The target is a nitroreductase family deazaflavin-dependent oxidoreductase from the Terrabacteria group.

Target sequence: MTPVDLSQFADEEYCHLTTRGRITGKPHEIEIWFVVHNGALYLMSGGMDKSDWVKNLLKDPNVAIRIAGQTFNATAALLEDKTIEREVRMKMTIKYNEWEGNDPSEWARTALAVGFEIKEN

Starting nanobody, numbered sequentially along its chain: QVQLVESGGGLVQAGGSLRLSCAASGLTVRSYTMAWFRRAPGKEREFVAAIIRSDTARYYADSVKGRFTISRDHAKNTVSLQMNSLRPEDTAVYYCAATGSLDDEGYDDEDFYDYWGQGTRVTVSA

Computed backbone of the complex, before any changes:
Amino acid sequence: MTPVDLSQFADEEYCHLTTRGRITGKPHEIEIWFVVHNGALYLMSGGMDKSDWVKNLLKDPNVAIRIAGQTFNATAALLEDKTIEREVRMKMTIKYNEWEGNDPSEWARTALAVGFEIKEN
Amino acid sequence: QVQLVESGGGLVQAGGSLRLSCAASGLTVRSYTMAWFRRAPGKEREFVAAIIRSDTARYYADSVKGRFTISRDHAKNTVSLQMNSLRPEDTAVYYCAATGSLDDEGYDDEDFYDYWGQGTRVTVSA
């Protein structure tokens, strides 16, 4: 199976992540920052594992991601590879530097990183 | 003491745009979940958009998805609502709200928000 080429989306401002609500079973959709790295997507949670979307995907890692009108099914996992983590944090800082009048570097250094691998069903 | 002060409301023709601003004092907008709610004449207050504390996650009501954008400016300590493609049914008083709650599952429930602004009126004419 050939991985989806996500590089075409790397400069998109936001993606939309849909997780299954861990209590209700209903979809929860958010618009959120993301980066592309080595064929996968990475999102970060400043609320760490207390944010709704992280709690949901820890219970059911099967999620949907929509970018530029295209929807992909994905499998979520906490990022554990330190080399990838460093690259992802750097990419996040560079991509969103001064967006909305912010310097994201402190957030990007400390937030919980989650990786998303695109899958086909 | 927390204060939230909305501004930017006004009269606009359908199809037009407005940008609302909420200036915060007594809290840091980065550390709070910030939301916009609105109350149309004769209706209950309803959720519009939220941006989650210490994060970049954003939620929108279905009625405004693709037209409204919530954003946060840490340097100015403000939250904004960019409203595009406005319709007469967007006419309402718009309220800024904030909560320090760690649980963002209740983001669309006004009862989860601890602090409220006085509101700014938006009127969209046909």

Every structure and effect on binding described here comes from computation, not experiment.

## Design 1: position 59

Under Tyr59→Arg in CDR2, the binder's predicted affinity moves downward. The tyrosine rests against target Ile30, a nonpolar neighbor that probably suits a ring better than a charge. The variant cannot be placed reliably, so the starting nanobody remains the current lead.

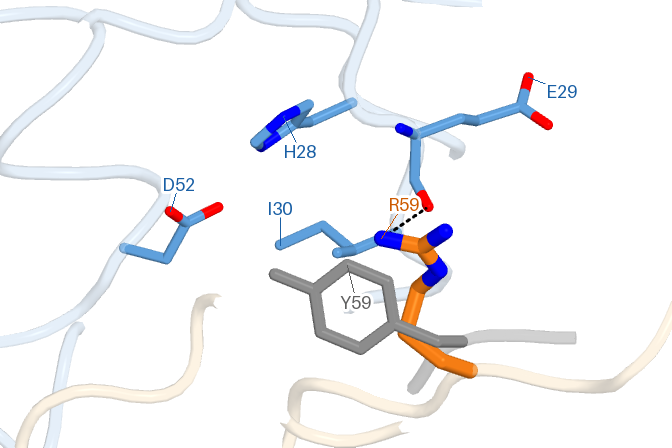
Tyr59→Arg, old side chain gray and new orange, with target His28, Glu29, Ile30 and Asp52 in blue. Dashes in these pictures mark polar contacts in a single prediction; the discussion ignores those that don't recur across predictions.

## Design 2: positions 56, 57 and 104

If Thr56→Val and Ala57→Leu enter CDR2 and Asp104→Asn enters CDR3, binding is expected to weaken. Valine lacks the hydroxyl with which Thr56 likely bonds to target Trp33's backbone, and leucine may crowd target Ile30 and Ile32. The new contacts are uncertain.

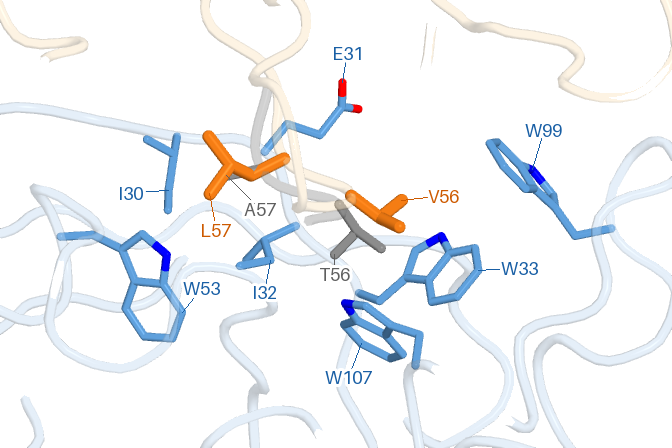
Thr56→Val and Ala57→Leu near target Ile30, Ile32 and Trp33.

## Design 3: positions 30, 55 and 56

With Arg30→Tyr in CDR1 and Asp55→Gly and Thr56→Phe in CDR2, modelled binding falls. No dependable complex emerges, but the swaps may cost the hydrogen bonds from Asp55 to target Ser45 and Gly46, and from Thr56 to target Trp33.

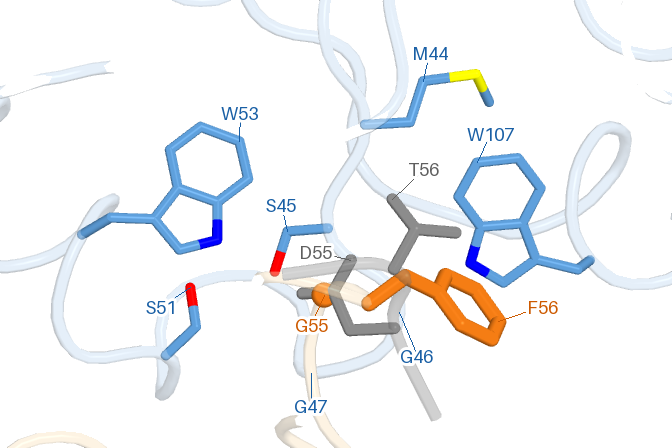
Asp55→Gly and Thr56→Phe, overlaid on the earlier pose, near target Ser45, Gly46 and Trp107.

## Design 4: positions 102, 104 and 113

The predicted interaction between the target and the CDR3 variant Leu102→Asp, Asp104→Ile, Tyr113→Phe benefits greatly. Asp102 lies against target Lys50, which leucine only grazed, and its backbone hydrogen-bonds to target Lys55. Ile104 makes little contact but removes a negative charge beside target Asp52, plausibly easing repulsion. Position 113 has no lasting contact either way.

Binder Glu105 also gains contacts with target Gly21 and Ile23, while some to target Gly46 and Glu31 lapse. The credit cannot be divided here, and all three swaps pass into the current lead.

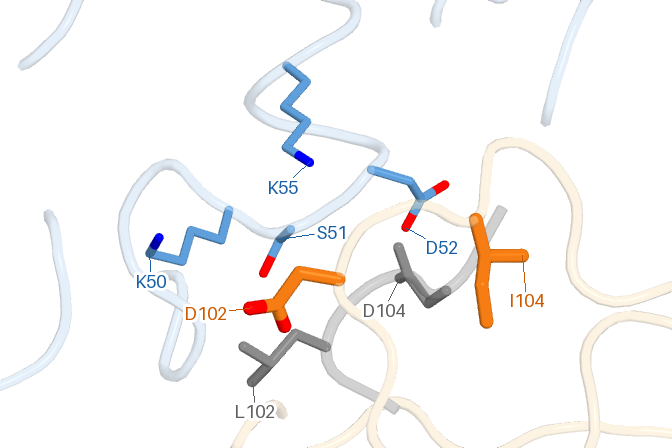
Asp104→Ile and Leu102→Asp near target Lys50, Asp52 and Lys55.

## Design 5: positions 57, 58 and 105

Under Ala57→Trp, Arg58→Phe and Glu105→Leu, computed affinity drops steeply. In the current lead, CDR2's Arg58 hydrogen-bonds to target Tyr14 and pairs with target Glu31, while CDR3's Glu105 hydrogen-bonds to target Ile23, Thr24 and His28. Nonpolar side chains presumably cannot substitute, though their placement is unresolved.

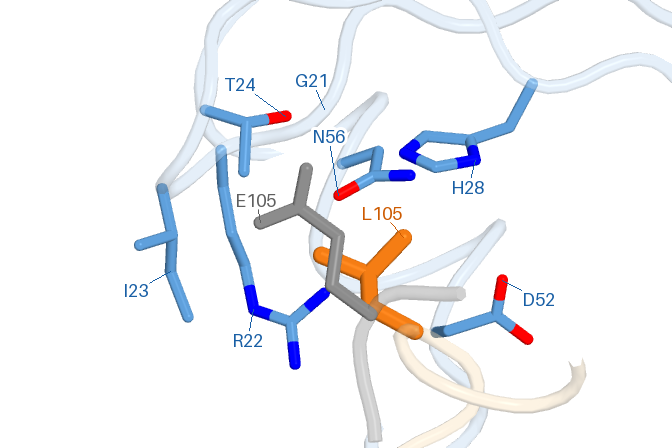
Glu105→Leu, overlaid on the earlier pose, near target Ile23, Thr24 and His28.

## Design 6: positions 54, 57 and 103

If Ser54→Thr, Ala57→Asn and Asp103→Thr are introduced, binding is predicted to weaken sharply. The new geometry is unclear. Likely costs are Asp103's salt bridge to target Lys55 and the arrival of a polar amide beside target Ile30 and Ile32.

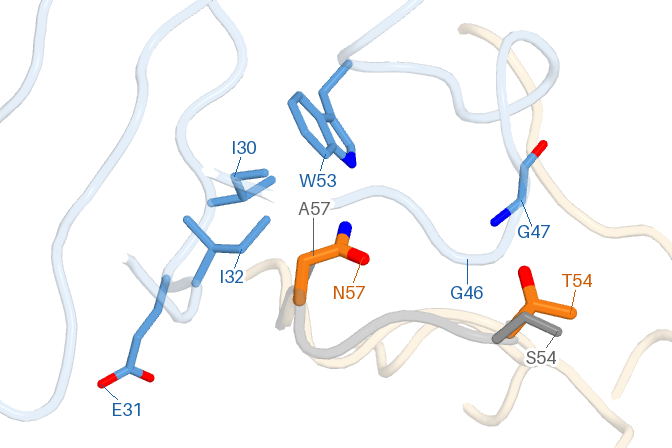
Ser54→Thr and Ala57→Asn near target Ile30, Ile32 and Gly46.

## Design 7: positions 58 and 103

With Arg58→Asn and Asp103→Pro in place, predicted binding falls a long way. The swaps remove the charges that pair with target Glu31 and Lys55, and proline may distort CDR3. Without a trustworthy structure, these explanations remain inferences.

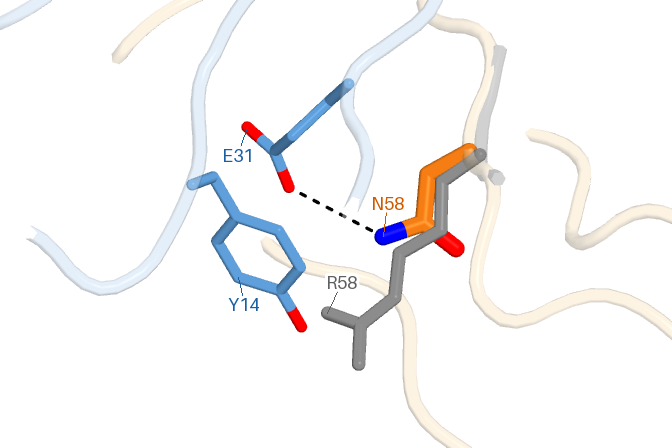
Arg58→Asn beside target Tyr14 and Glu31.

## Design 8: positions 56, 58 and 105

The target's modelled interaction with the Thr56→Ile, Arg58→Tyr, Glu105→Lys variant suffers badly. No clear binding mode appears. Polar links to target Trp33, Glu31 and the region around Thr24 are all at risk together, so no single swap takes the blame.

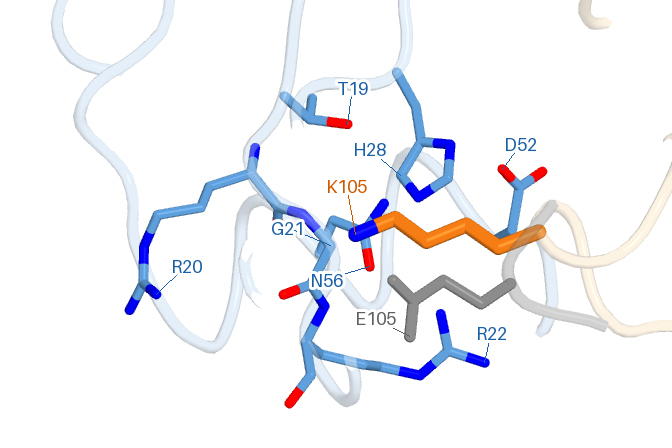
Glu105→Lys, overlaid on the earlier pose, near target Gly21, Arg22 and His28.

## Design 9: position 54

Under Ser54→Phe in CDR2, predicted affinity moves upward. The residue stays against target Gly46, but its backbone hydrogen bond switches from that glycine to target Trp107. Glycine leaves an open surface that a flat ring may cover well. Phe54 joins the current lead.

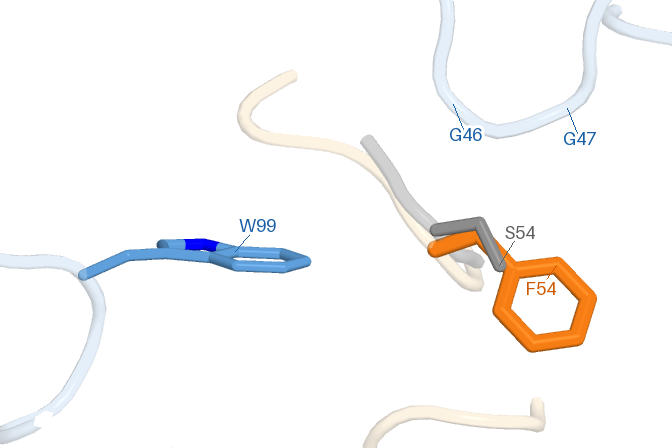
Ser54→Phe near target Gly46, Gly47 and Trp99.

## Design 10: position 56

If Thr56→His is introduced, binding is expected to weaken greatly. Histidine still meets target Trp33 and Trp107, but loses the hydrogen bond to Trp33's backbone and the contact with target Trp99. Binder Arg30 and Arg72 lose contacts too. This tryptophan cluster seems to prefer a compact, hydroxyl-bearing residue.

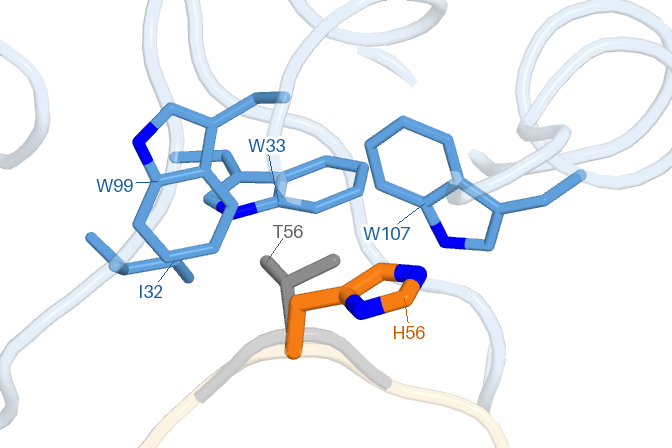
Thr56→His among target Trp33, Trp99 and Trp107.

## Design 11: positions 30 and 109

With Arg30→Tyr and Asp109→Gly in place, computed binding rises. Tyr30 stays against target Trp99 but gives up arginine's hydrogen bond there and its salt bridge to target Glu100, which binder Arg58 now engages. Binder Phe54 gains a backbone bond to target Gly46. Position 109 in CDR3 has no stable contact before or after, leaving the cause unclear. Both swaps are kept.

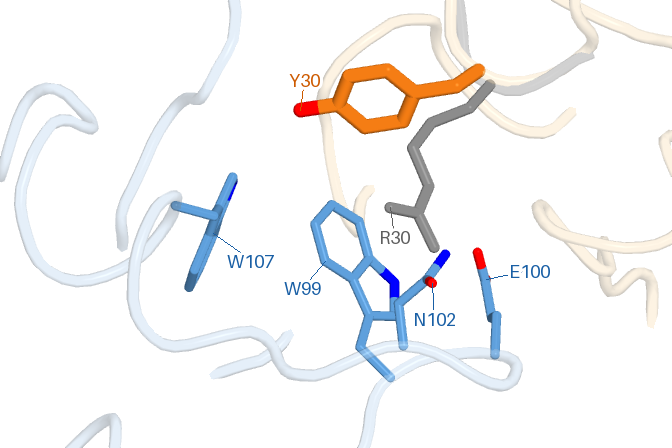
Arg30→Tyr near target Trp99 and Glu100.

## Design 12: positions 57 and 104

The predicted interaction with the Ala57→Tyr, Ile104→Tyr variant suffers heavily. Tyr57 keeps target Ile30 and Ile32 and adds Ser51 and Trp53, while Tyr104 only brushes target Asp52. However, binder Phe54 leaves target Gly46, and binder Asp55 trades target Trp53 for Gly46 and Gly47. The added bulk may displace CDR2.

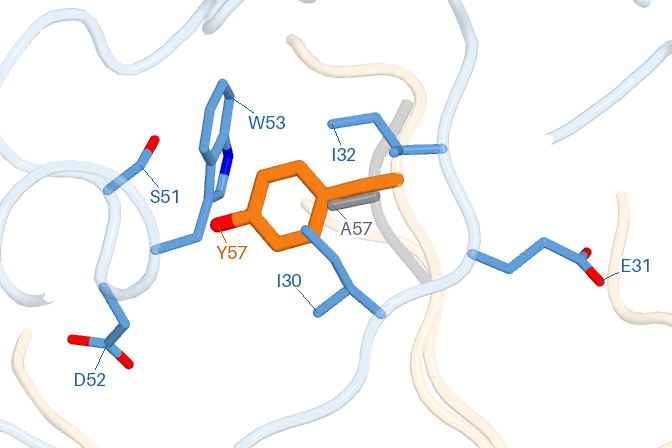
Ala57→Tyr near target Ile30, Ile32, Ser51 and Trp53.

## Design 13: positions 55, 56 and 103

Under Asp55→Ile, Thr56→Asn and Asp103→Tyr, modelled affinity moves far downward. The original residues make polar links to target Trp53, Trp33 and Lys55, respectively. Losing these is a plausible cause, although the variant's own contacts cannot be established.

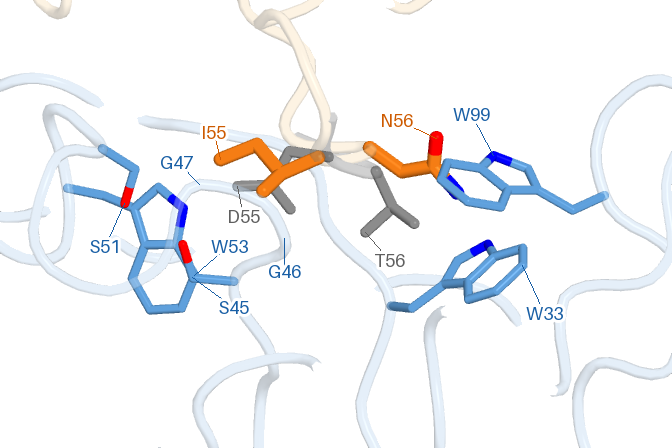
Asp55→Ile and Thr56→Asn, overlaid on the earlier pose, near target Trp33 and Trp53.

## Design 14: position 105

If Glu105→Lys is introduced alone, binding is predicted to weaken severely. Glutamate hydrogen-bonds to the target backbone at Arg22, Ile23 and Thr24, and to the Thr24 and His28 side chains. Lysine retains only contact with Ile23. The site appears to need a hydrogen-bond acceptor, and lysine's side chain is a donor.

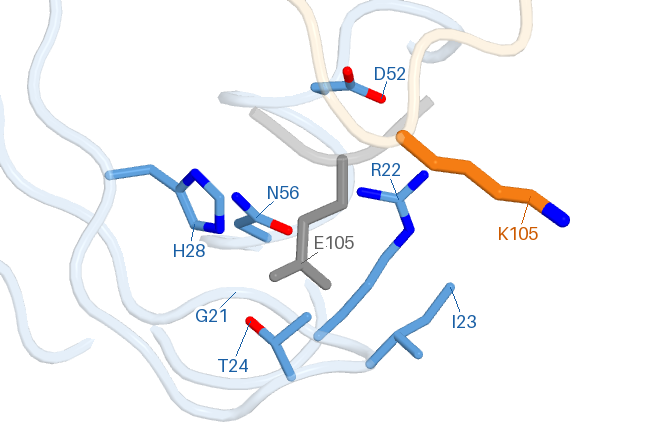
Glu105→Lys near target Arg22, Ile23, Thr24 and His28.

## Design 15: position 30

With Tyr30→Arg in place, predicted binding stays about level. Arginine keeps target Trp99 and recovers the salt bridge to target Glu100, while binder Arg58 loses its own. This suggests that design 11 owes more to Gly109, perhaps through loop shape or charge. The current lead keeps Tyr30.

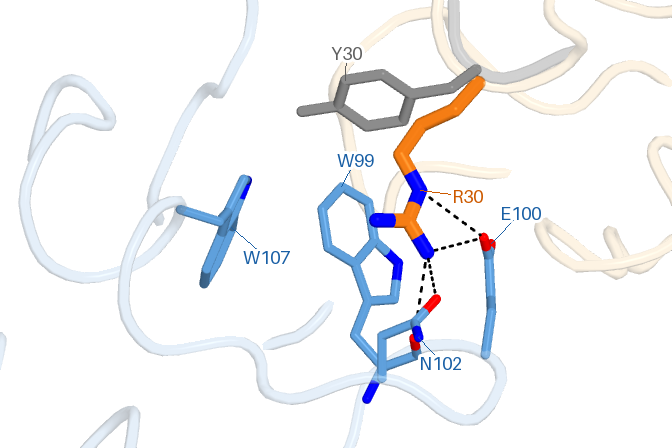
Tyr30→Arg near target Trp99 and Glu100.

## Design 16: positions 102, 104 and 105

The computed interaction with the Asp102→Ile, Ile104→His, Glu105→His variant suffers greatly. Ile102 lets go of target Lys50 and Lys55, and His105 exchanges glutamate's hydrogen bonds for a faint touch on target Asp52. His104 reaches target Ser51, apparently too little to compensate.

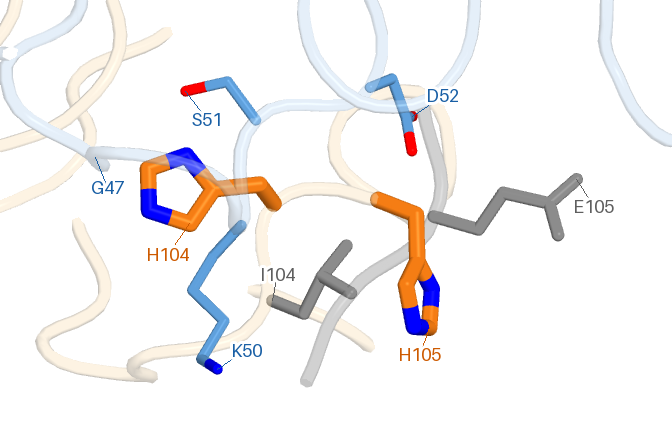
Glu105→His and Ile104→His near target Lys50, Ser51 and Asp52, with the old binder overlaid on the new pose.

## Design 17: arginine at 104

Under Ile104→Arg, predicted affinity moves downward. Both residues merely skim target Arg22 and Asp52, so the contacts do not explain the loss. No salt bridge to Asp52 appears.

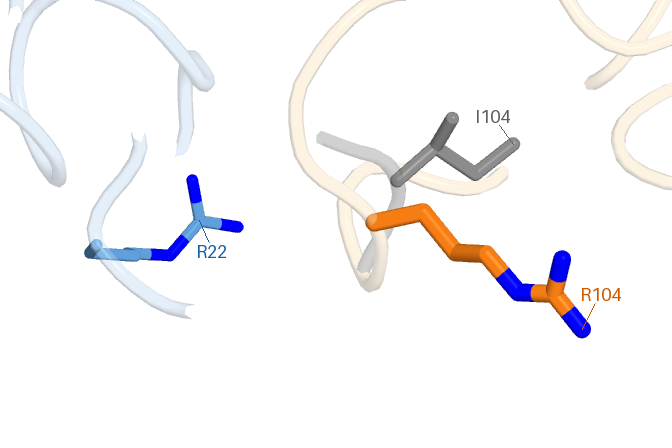
Ile104→Arg beside target Arg22.

## Design 18: aspartate at 104

If Ile104→Asp is introduced, binding is expected to weaken sharply. A negative charge again sits near target Asp52, and binder Phe54, Ala57 and Asp102 lose contacts. This isolated reversal suggests that removing Asp104 matters to the gain in design 4.

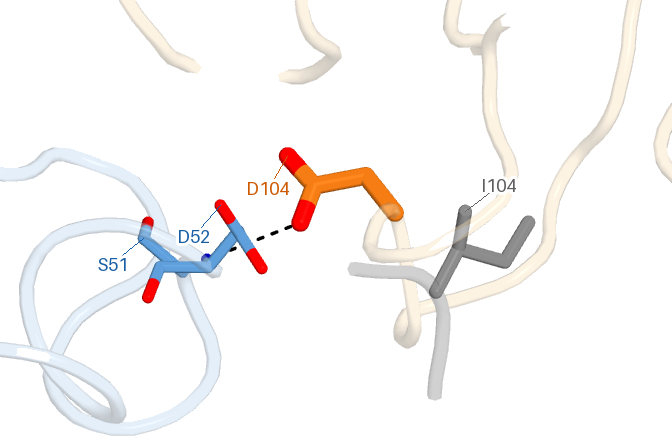
Ile104→Asp beside target Ser51 and Asp52.

## What this target wants

The best design is design 11, predicted to bind far better than the start. It carries Arg30→Tyr, Ser54→Phe, Leu102→Asp, Asp104→Ile, Asp109→Gly and Tyr113→Phe.

Final sequence: QVQLVESGGGLVQAGGSLRLSCAASGLTVYSYTMAWFRRAPGKEREFVAAIIRFDTARYYADSVKGRFTISRDHAKNTVSLQMNSLRPEDTAVYYCAATGSDDIEGYDGEDFFDYWGQGTRVTVSA

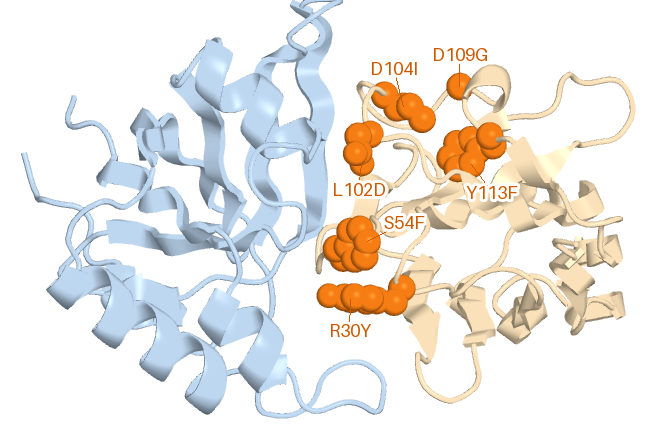
The final complex, target pale blue and binder pale orange, with side chains that differ from the start as orange spheres.

The predictions favor an interface carried by CDR2 and CDR3. In CDR2, single swaps support phenylalanine at 54 over target Gly46, threonine at 56 among the target's tryptophans, and tyrosine at 59 against target Ile30. In CDR3, they support glutamate at 105, accepting hydrogen bonds around target Thr24, and uncharged isoleucine at 104.

Grouped swaps suggest, less firmly, keeping a small Ala57, a positive Arg58 near target Tyr14 and Glu100, Asp55 by target Trp53, and Asp103 paired with target Lys55. Binder position 30 accepts tyrosine or arginine. The predictions disfavor added bulk at 56 or 57, lysine at 105, and either charge at 104, especially a negative one beside target Asp52.